# Reading a minibinder interface on a MoaD/ThiS family protein, mutation by mutation

Target, a MoaD/ThiS family protein from Arcanobacterium: MNIKIRYFASAAAAAGITEDTYALAENSTIATLIDAITTKHASLPNGSDLVRILGFSSFLLDGRHASSETIIPAGSVSIDVLPPFAGG

Starting minibinder, 94 residues: DLRLEEALEKALEEFKDEFSEEELEYAKELIELFKKVAEEYLEGKFKSEYEAKEAIYNAAEDFFSKYNLEANEAMQSFFIKLFAIFTEFLKENQ

This is the structural model for those sequences.
């Protein structure tokens, strides 16, 4: 299954891109996706910052809030990564 | 757009009991931010859905900073709910 990821704000800055695509097995969860992102970015600039940011970000699966245990539905899906607003 | 406006107001009703009177006024102002960006999107002011979403995220970030709402979990959750509604609006108006 092909998953389109869109990063916002500090997540985009840490990822170095605003959009990416991941191919995962059927019945993969948001947690599985996070592991795939972590693996890809392990050797990229700011990868540890991205992993940290993902840990407290909200994930919208086709416009619906998802938890780490949420199974990603089959077909073409989009996921938005939204860091929380952080104060000083 | 009446469908967007109705969905945003419904979200406020769902969160109403979690907000103080002051927080209700902030929540209404946040809804107005979403309405304004939605109007700009329909006027063709953004090149993509991503740009419109980025605009609303940035405006909301400034809003949260202005009113010191970053530690307010109910307001953060409310923003996510409104953002989800806005995402549906964009899909319906592509």

MoaD/ThiS proteins are small sulfur carriers with a ubiquitin-like fold. The site here combines a strand patch (Arg6, Tyr7, Phe8, Leu60, Leu82), a loop around Asp62, Gly63 and Arg64, and a second loop running from Pro83 to Gly87, with Phe85 prominent.

The binder meets this surface with helix 3, helix 4 and the loop between them. On helix 3, Tyr50 and Lys53 lie near Arg6 and Phe8, while Tyr57, Ala60, Glu61 and Phe64 line up toward Phe85. Glu70, in the loop, also reaches the Phe85 region. On helix 4, Gln76 and Phe79 meet Phe85, Ile80 and Phe83 cover Leu82 and its neighbors, and Thr87 and Glu88 approach Gly63.

The structures and the binding outcomes below are all computed, not measured, so read every effect as a forecast. Each trial is compared with the parent, meaning the best design so far.

## K53F with E88R

True or false: K53F together with E88R is predicted to strengthen binding to the target.

False; predicted binding gets weaker, and the parent is kept. On helix 3, the binder's Lys53 touches Phe8 and forms a salt bridge with Asp80, though it also sits near the like-charged Arg6. Phe53 keeps only the Phe8 contact. On helix 4, Glu88 lies at the edge of Asp62 and Gly63, and its replacement, Arg88, ends up near Arg64, another positive charge. The lost salt bridge may contribute, but the pair alone cannot show which mutation is responsible.

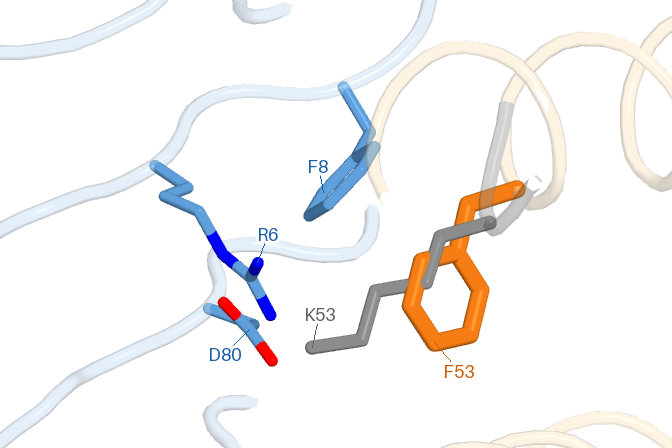
Close-up of K53F, with the old side chain gray, the new one orange, and the target's Arg6, Phe8 and Asp80 blue. Each close-up shows one of several predicted models, with close polar atoms joined by dashes; the description keeps to bonds found in a majority of the models.

## E49Q

Is E49Q expected to be affinity-enhancing or affinity-reducing?

Expected to be neither, so the parent stands. Glu49, on helix 3, makes only a marginal approach to the target's Arg6 in this parent. Gln49 is similar in size but uncharged, and it has no lasting contact with the target. Probably little changes because the original acid was contributing little here.

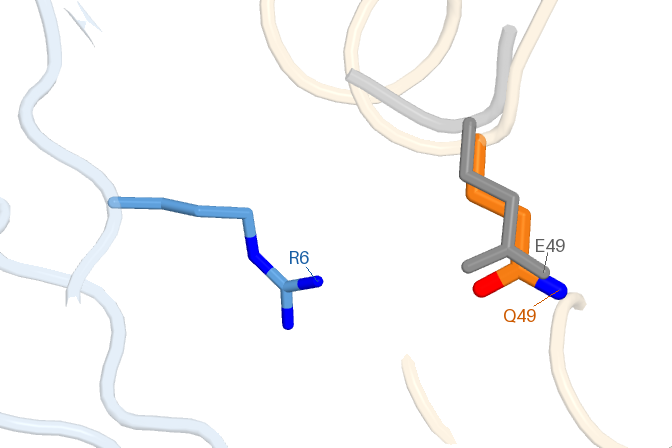
Close-up of E49Q beside the target's Arg6.

## Y57F

I am working through a panel of designs and would appreciate your view: does Y57F make the binder stick better to the target?

No, predicted binding stays roughly where it was, and the parent does not change. Tyr57 sits mid-helix 3 against Ala9, Leu82, Pro83 and Phe85, and its hydroxyl allows a hydrogen bond to the backbone of Pro83. Phe57 loses that bond but keeps all four neighbors and adds Phe8. The extra nonpolar contact may offset the missing polar one.

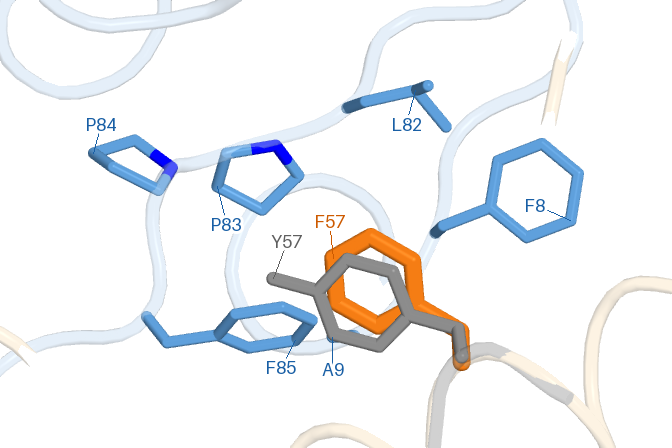
Close-up of Y57F with the target's Phe8, Ala9, Leu82, Pro83, Pro84 and Phe85.

## F79A

True or false: F79A is predicted to strengthen binding to the target.

False; predicted binding is essentially unchanged, and the parent remains. Phe79, on helix 4, lies against the target's Phe85. Ala79 is far smaller yet still touches it. Around it, Ile80 gains contact with Phe85 and Tyr57 gains a hydrogen bond to the backbone of Pro84, while Glu70 loses Phe85 and Gly87. These neighboring shifts may compensate for the lost bulk, since several other binder residues already cover Phe85.

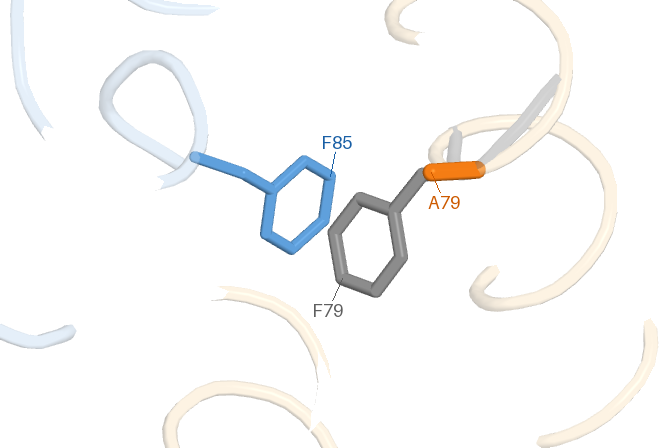
Close-up of F79A against the target's Phe85.

## E61L with K91L

Is E61L combined with K91L expected to be affinity-enhancing or affinity-reducing?

Expected to be reducing, so neither mutation is carried forward. Glu61, on helix 3, rests against Phe85, and Leu61 does the same. Near the end of helix 4, Lys91 comes only marginally close to Asp62, and so does Leu91. Glu49 even gains a salt bridge with Arg6. The contacts therefore do not account for the drop. One possibility is that position 91 loses a positive charge near an acidic target residue, but the two mutations are not separated.

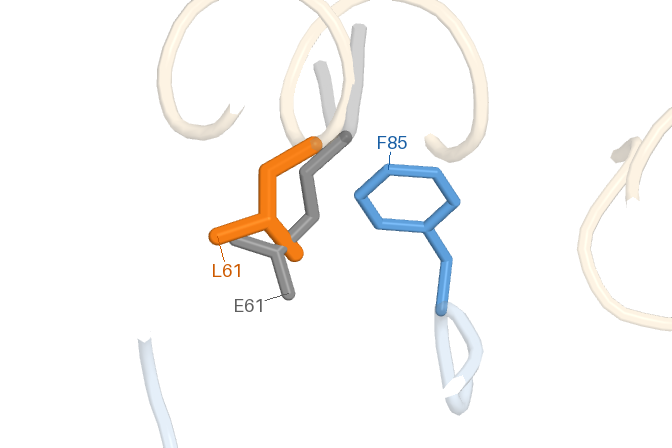
Close-up of E61L against the target's Phe85.

## T87Y

I have another design from the panel: does T87Y make the binder hold the target more tightly?

No, predicted binding stays about level, and the parent is retained. Thr87, on helix 4, touches Gly63. The larger, aromatic Tyr87 touches both Gly63 and Asp62, but the nearby Phe83 loses its contact with Phe8. A gain at one end of the patch may simply be paid for at the other.

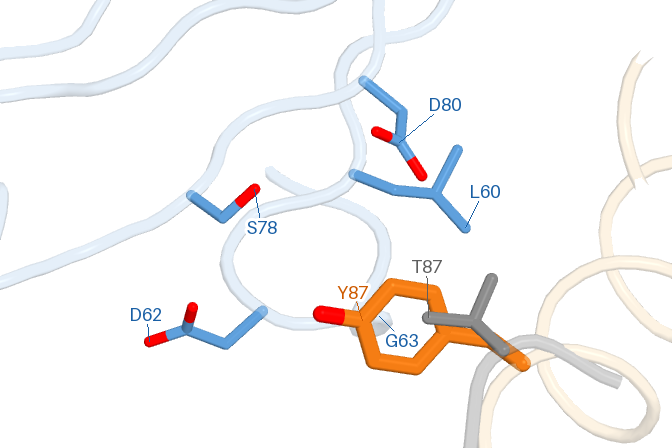
Close-up of T87Y with the target's Leu60, Asp62, Gly63, Ser78 and Asp80.

## E88R

True or false: E88R, on its own, is predicted to strengthen binding to the target.

True; predicted binding improves, and E88R joins the parent. Glu88 had only a faint contact with Asp62 and Gly63. Arg88 makes a hydrogen bond to the backbone of Gly63, and Glu49 now forms a salt bridge with Arg6. Ile80 loses His65, and Arg88 lies near the like-charged Arg64. The new hydrogen bond probably outweighs that awkward pairing. Since E88R does well alone but poorly beside K53F, the phenylalanine looks like the costly half of that earlier pair.

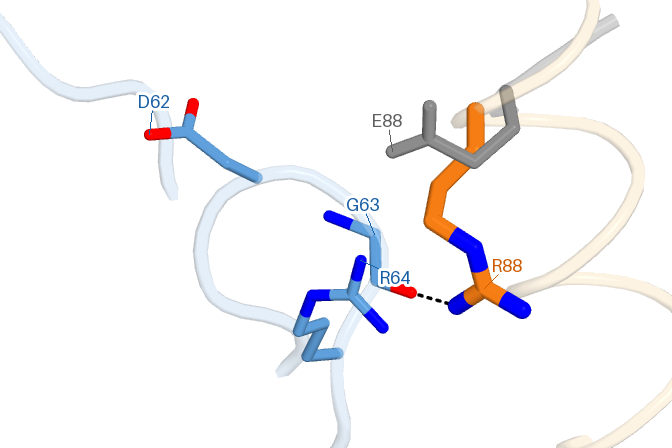
Close-up of E88R with the target's Asp62, Gly63 and Arg64.

## K53L with I80V

Is K53L together with I80V expected to be affinity-enhancing or affinity-reducing?

Expected to be enhancing, so both mutations enter the parent. Lys53 gives up its salt bridge with Asp80 and its uneasy closeness to Arg6, and Leu53 keeps the contact with Phe8. On helix 4, Ile80 touches Ser58 and Leu82, whereas the smaller Val80 touches only Ser58. Thr87 also loses its firm contact with Gly63. The contact list shrinks, so it does not explain the gain. Removing the charge beside Arg6 cannot be the whole story either, because K53F did that too.

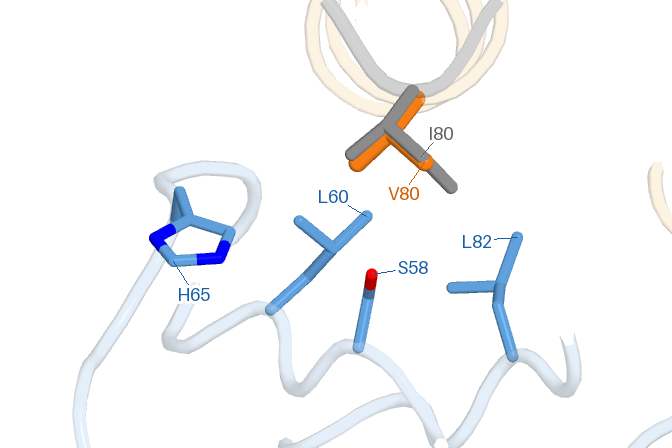
Close-up of I80V with the target's Ser58, Leu60, His65 and Leu82.

## E70T with F79I

Here is another pair from the panel: do E70T and F79I make the binder stick better?

No, they make predicted binding much worse, and the parent holds. Glu70, in the loop between helices 3 and 4, lies along Phe85, Ala86 and Gly87. The shorter Thr70 keeps only Ala86, though it gains a hydrogen bond to that residue's backbone. Ile79 still touches Phe85, as Phe79 did, but without an aromatic ring. Reduced coverage of the Phe85 loop is a plausible cause, with the blame unassigned between the two.

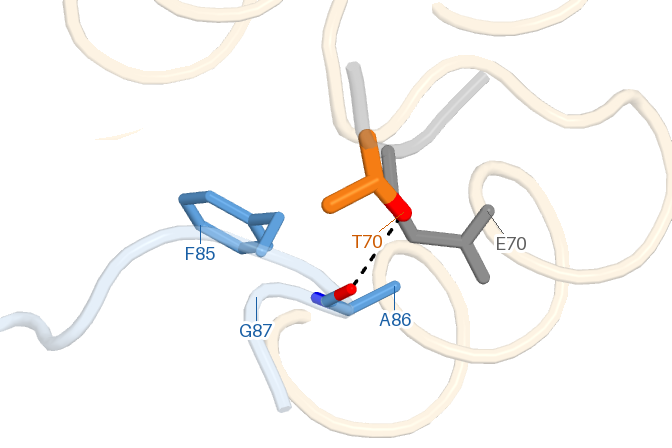
Close-up of E70T with the target's Phe85, Ala86 and Gly87.

## Y50F with L53A

True or false: Y50F combined with L53A is predicted to strengthen binding to the target.

False; predicted binding weakens, and the parent is unchanged. Tyr50, on helix 3, touches Arg6, Phe8 and Thr18 and makes a hydrogen bond to the backbone of Tyr7. Phe50 keeps the three contacts and adds Glu19, but without a hydroxyl it cannot keep the bond. One turn along, Ala53 still meets Phe8, with less nonpolar surface than Leu53. Either loss could contribute, and this trial does not say how much.

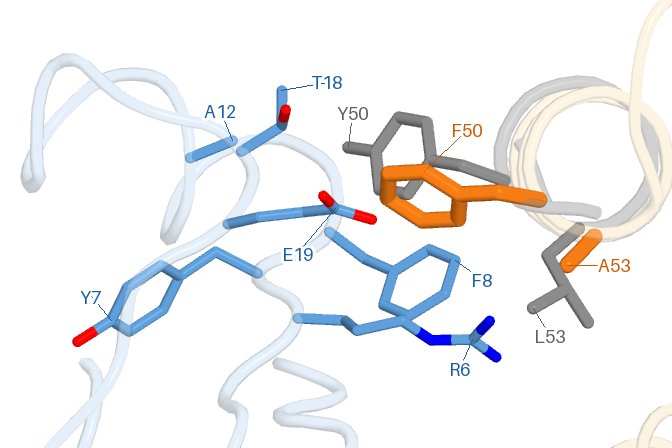
Close-up of Y50F and L53A with the target's Arg6, Tyr7, Phe8, Ala12, Thr18 and Glu19.

## E49R with Y57F

Is E49R paired with Y57F expected to be affinity-enhancing or affinity-reducing?

Expected to be reducing, so the parent is kept. In this parent, Glu49 forms a salt bridge with Arg6. Arg49 puts a positive charge there instead and has no lasting contact with the target. Phe57 again loses the hydrogen bond to the backbone of Pro83 while touching Phe8, Ala9, Leu82, Pro83 and Phe85. Replacing an attractive charge pair with two like charges probably hurts, but Y57F may share the cost.

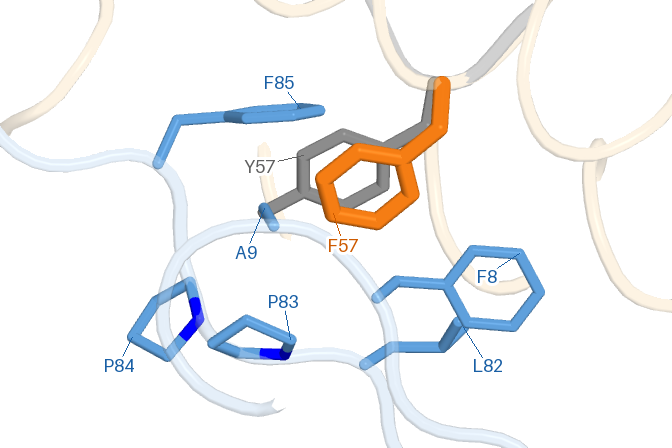
Close-up of Y57F with the target's Phe8, Ala9, Leu82, Pro83, Pro84 and Phe85.

## E49A with Q76S

Next in the panel, and again I would value your view: do E49A and Q76S improve the binder's hold on the target?

No, predicted binding gets worse, and neither mutation is adopted. Ala49 cannot form the salt bridge that Glu49 makes with Arg6. At the start of helix 4, Gln76 touches Pro84 and Phe85 and makes a hydrogen bond to the backbone of Phe85. The shorter Ser76 has no lasting contact with the target. Two polar links disappear together, a likely reason for the decline, though their separate shares are unknown.

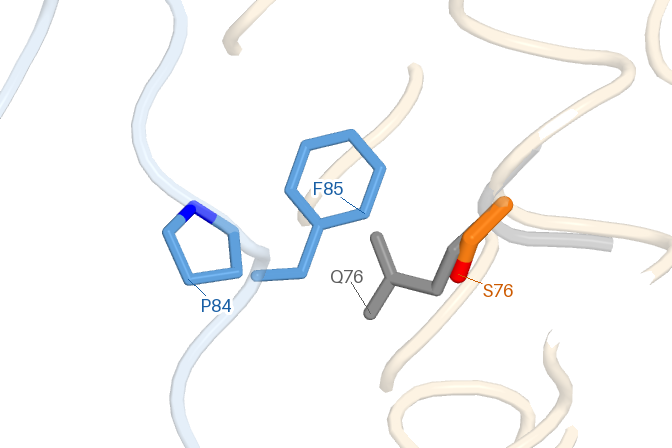
Close-up of Q76S with the target's Pro84 and Phe85.

## F79R with T87Q

True or false: F79R together with T87Q is predicted to strengthen binding to the target.

False; predicted binding falls sharply, and the parent stays. Phe79 lies against Phe85, and Thr87 has a slight contact with Gly63 and Asp80. With both mutations, the model no longer places the binder reliably, so no new contacts can be read. A charged arginine is a doubtful substitute for an aromatic ring facing Phe85, but the effect of T87Q is not isolated.

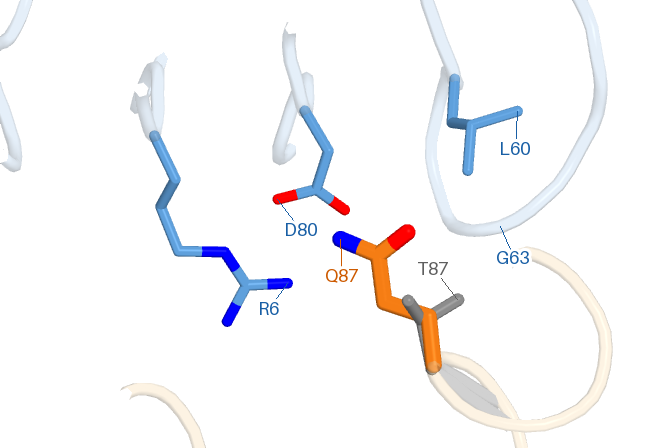
Close-up of T87Q laid onto the earlier design's pose, with the target's Arg6, Leu60, Gly63 and Asp80.

## Y57F on the current parent

Is Y57F, now made alone in the parent carrying K53L, I80V and E88R, expected to be affinity-enhancing or affinity-reducing?

Expected to be strongly reducing, so Tyr57 stays. Phe57 keeps Ala9, Leu82 and Phe85 and touches Pro83, but loses the hydrogen bond to the backbone of Pro83. This time it does not gain Phe8, and Glu70 loses Phe85, Ala86 and Gly87. The weaker hold on that loop may explain why the same mutation was neutral in the starting design. It remains unclear why the drop is smaller when E49R is also present.

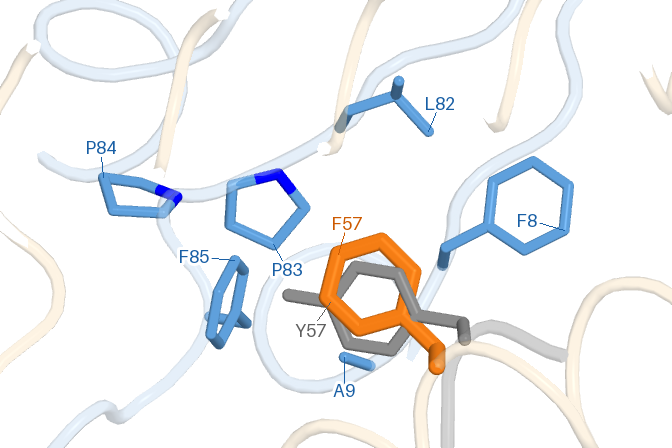
Close-up of Y57F with the target's Phe8, Ala9, Leu82, Pro83, Pro84 and Phe85.

## L53I with A60I

One more design to weigh up: do L53I and A60I make the binder grip the target better?

No, predicted binding is far worse, and the parent is unchanged. Ile53 still touches Phe8, and Ile60 still touches Phe85, as Ala60 did. Elsewhere, Tyr50 loses Arg6, while Phe64 and Glu70 lose Phe85. New hydrogen bonds from Glu54 to the backbone of Ala9 and from Tyr57 to that of Pro84 do not rescue the design. The added bulk at position 60 may disturb its neighbors, but the pair leaves this unproven.

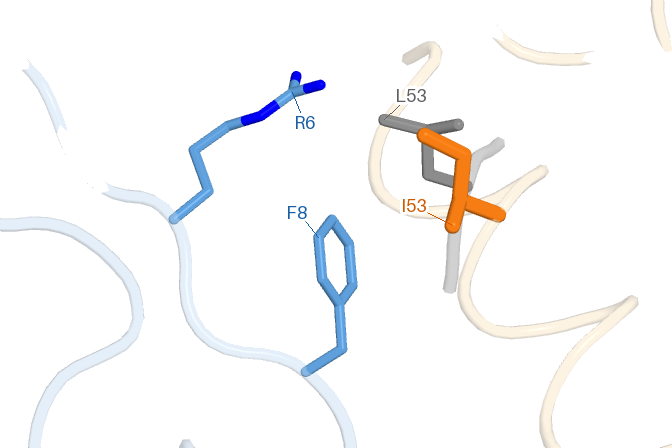
Close-up of L53I with the target's Arg6 and Phe8.

## E54T

True or false: E54T is predicted to strengthen binding to the target.

False; predicted binding is essentially unchanged, and the parent is kept. Glu54, on helix 3, only grazes Phe8, and the smaller, uncharged Thr54 does much the same. Tyr50 loses its contact with Arg6, evidently without much consequence. A side chain at the margin of the interface probably has little to lose.

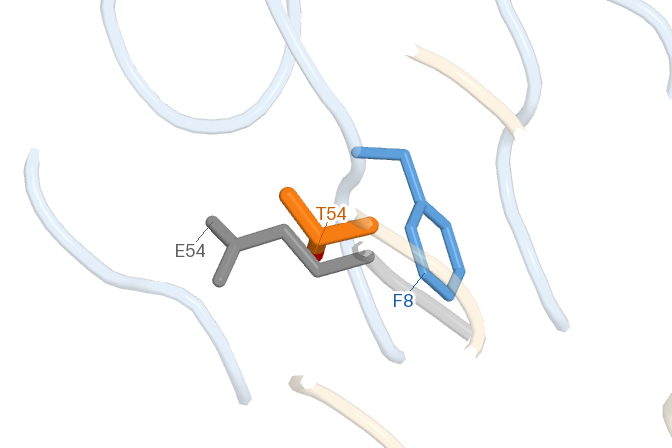
Close-up of E54T beside the target's Phe8.

## L53E with F64I

Is L53E combined with F64I expected to be affinity-enhancing or affinity-reducing?

Expected to be reducing, so the parent stands. Glu53 gains a salt bridge with Arg6 and keeps Phe8, but Glu49 loses its own salt bridge with Arg6, so one charge pair replaces another. Ile64 still touches Phe85, as Phe64 did, though Glu70 no longer does. An acid is also a poorer match than leucine for Phe8, which may matter, but F64I could be equally to blame.

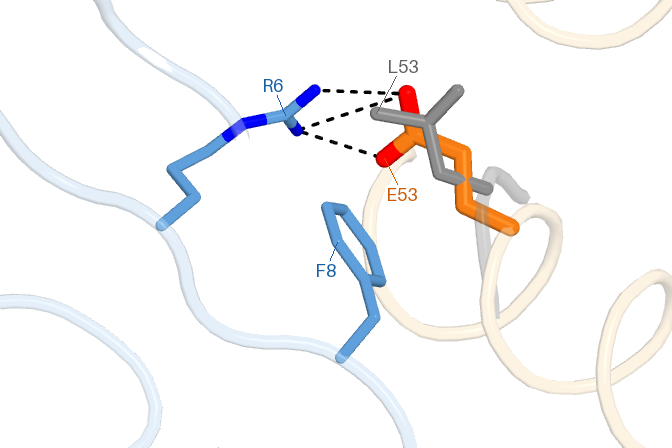
Close-up of L53E with the target's Arg6 and Phe8.

## The best design

The best design overall is the parent formed when K53L and I80V joined E88R. It is predicted to bind better than the starting design.

Final minibinder: DLRLEEALEKALEEFKDEFSEEELEYAKELIELFKKVAEEYLEGKFKSEYEALEAIYNAAEDFFSKYNLEANEAMQSFFVKLFAIFTRFLKENQ

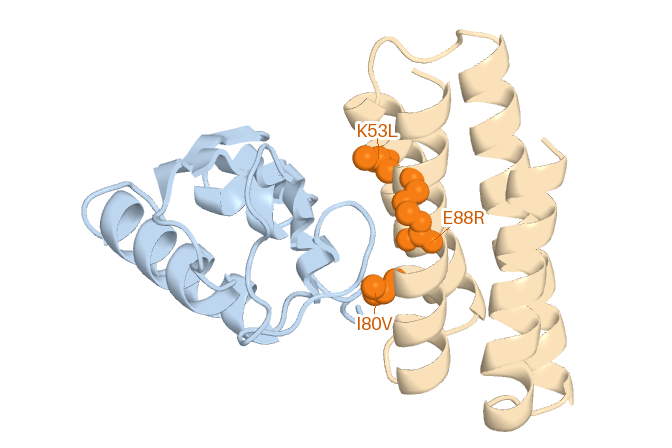
The whole final complex, with the target pale blue, the binder pale orange, and the side chains that differ from the start shown as orange spheres.

## What this target wants from a binder

The predictions favor a binder that covers two nonpolar patches, around Phe8 and Phe85, and secures their edges with a few well-placed polar groups.

On helix 3, position 50 suits tyrosine, which combines aromatic contact with a hydrogen bond to the backbone of Tyr7; the evidence against phenylalanine comes only from a pair. Position 53 faces Phe8 and does best as leucine, though that gain arrived with I80V. Phenylalanine looks unfavorable there, and alanine, isoleucine and glutamate appear only in losing pairs. Position 57 should stay tyrosine in the final design, even though phenylalanine was tolerated at the start. Glutamate at position 49 is worth keeping once it pairs with Arg6.

Around Phe85, the predictions favor keeping Ala60, Phe64, Glu70 and Gln76, with the caution that each was changed only alongside another mutation. Position 79 accepted alanine in the starting design, but arginine and isoleucine both appear in pairs that failed badly, so an aromatic is the safer choice.

Near Gly63, arginine at position 88 is the clearest single gain. A positive charge at position 91 suits Asp62, although K91L was never tested alone. What to avoid is placing positive charge beside Arg6, trimming side chains that hold the Phe85 loop, and assuming that a preserved contact means preserved binding.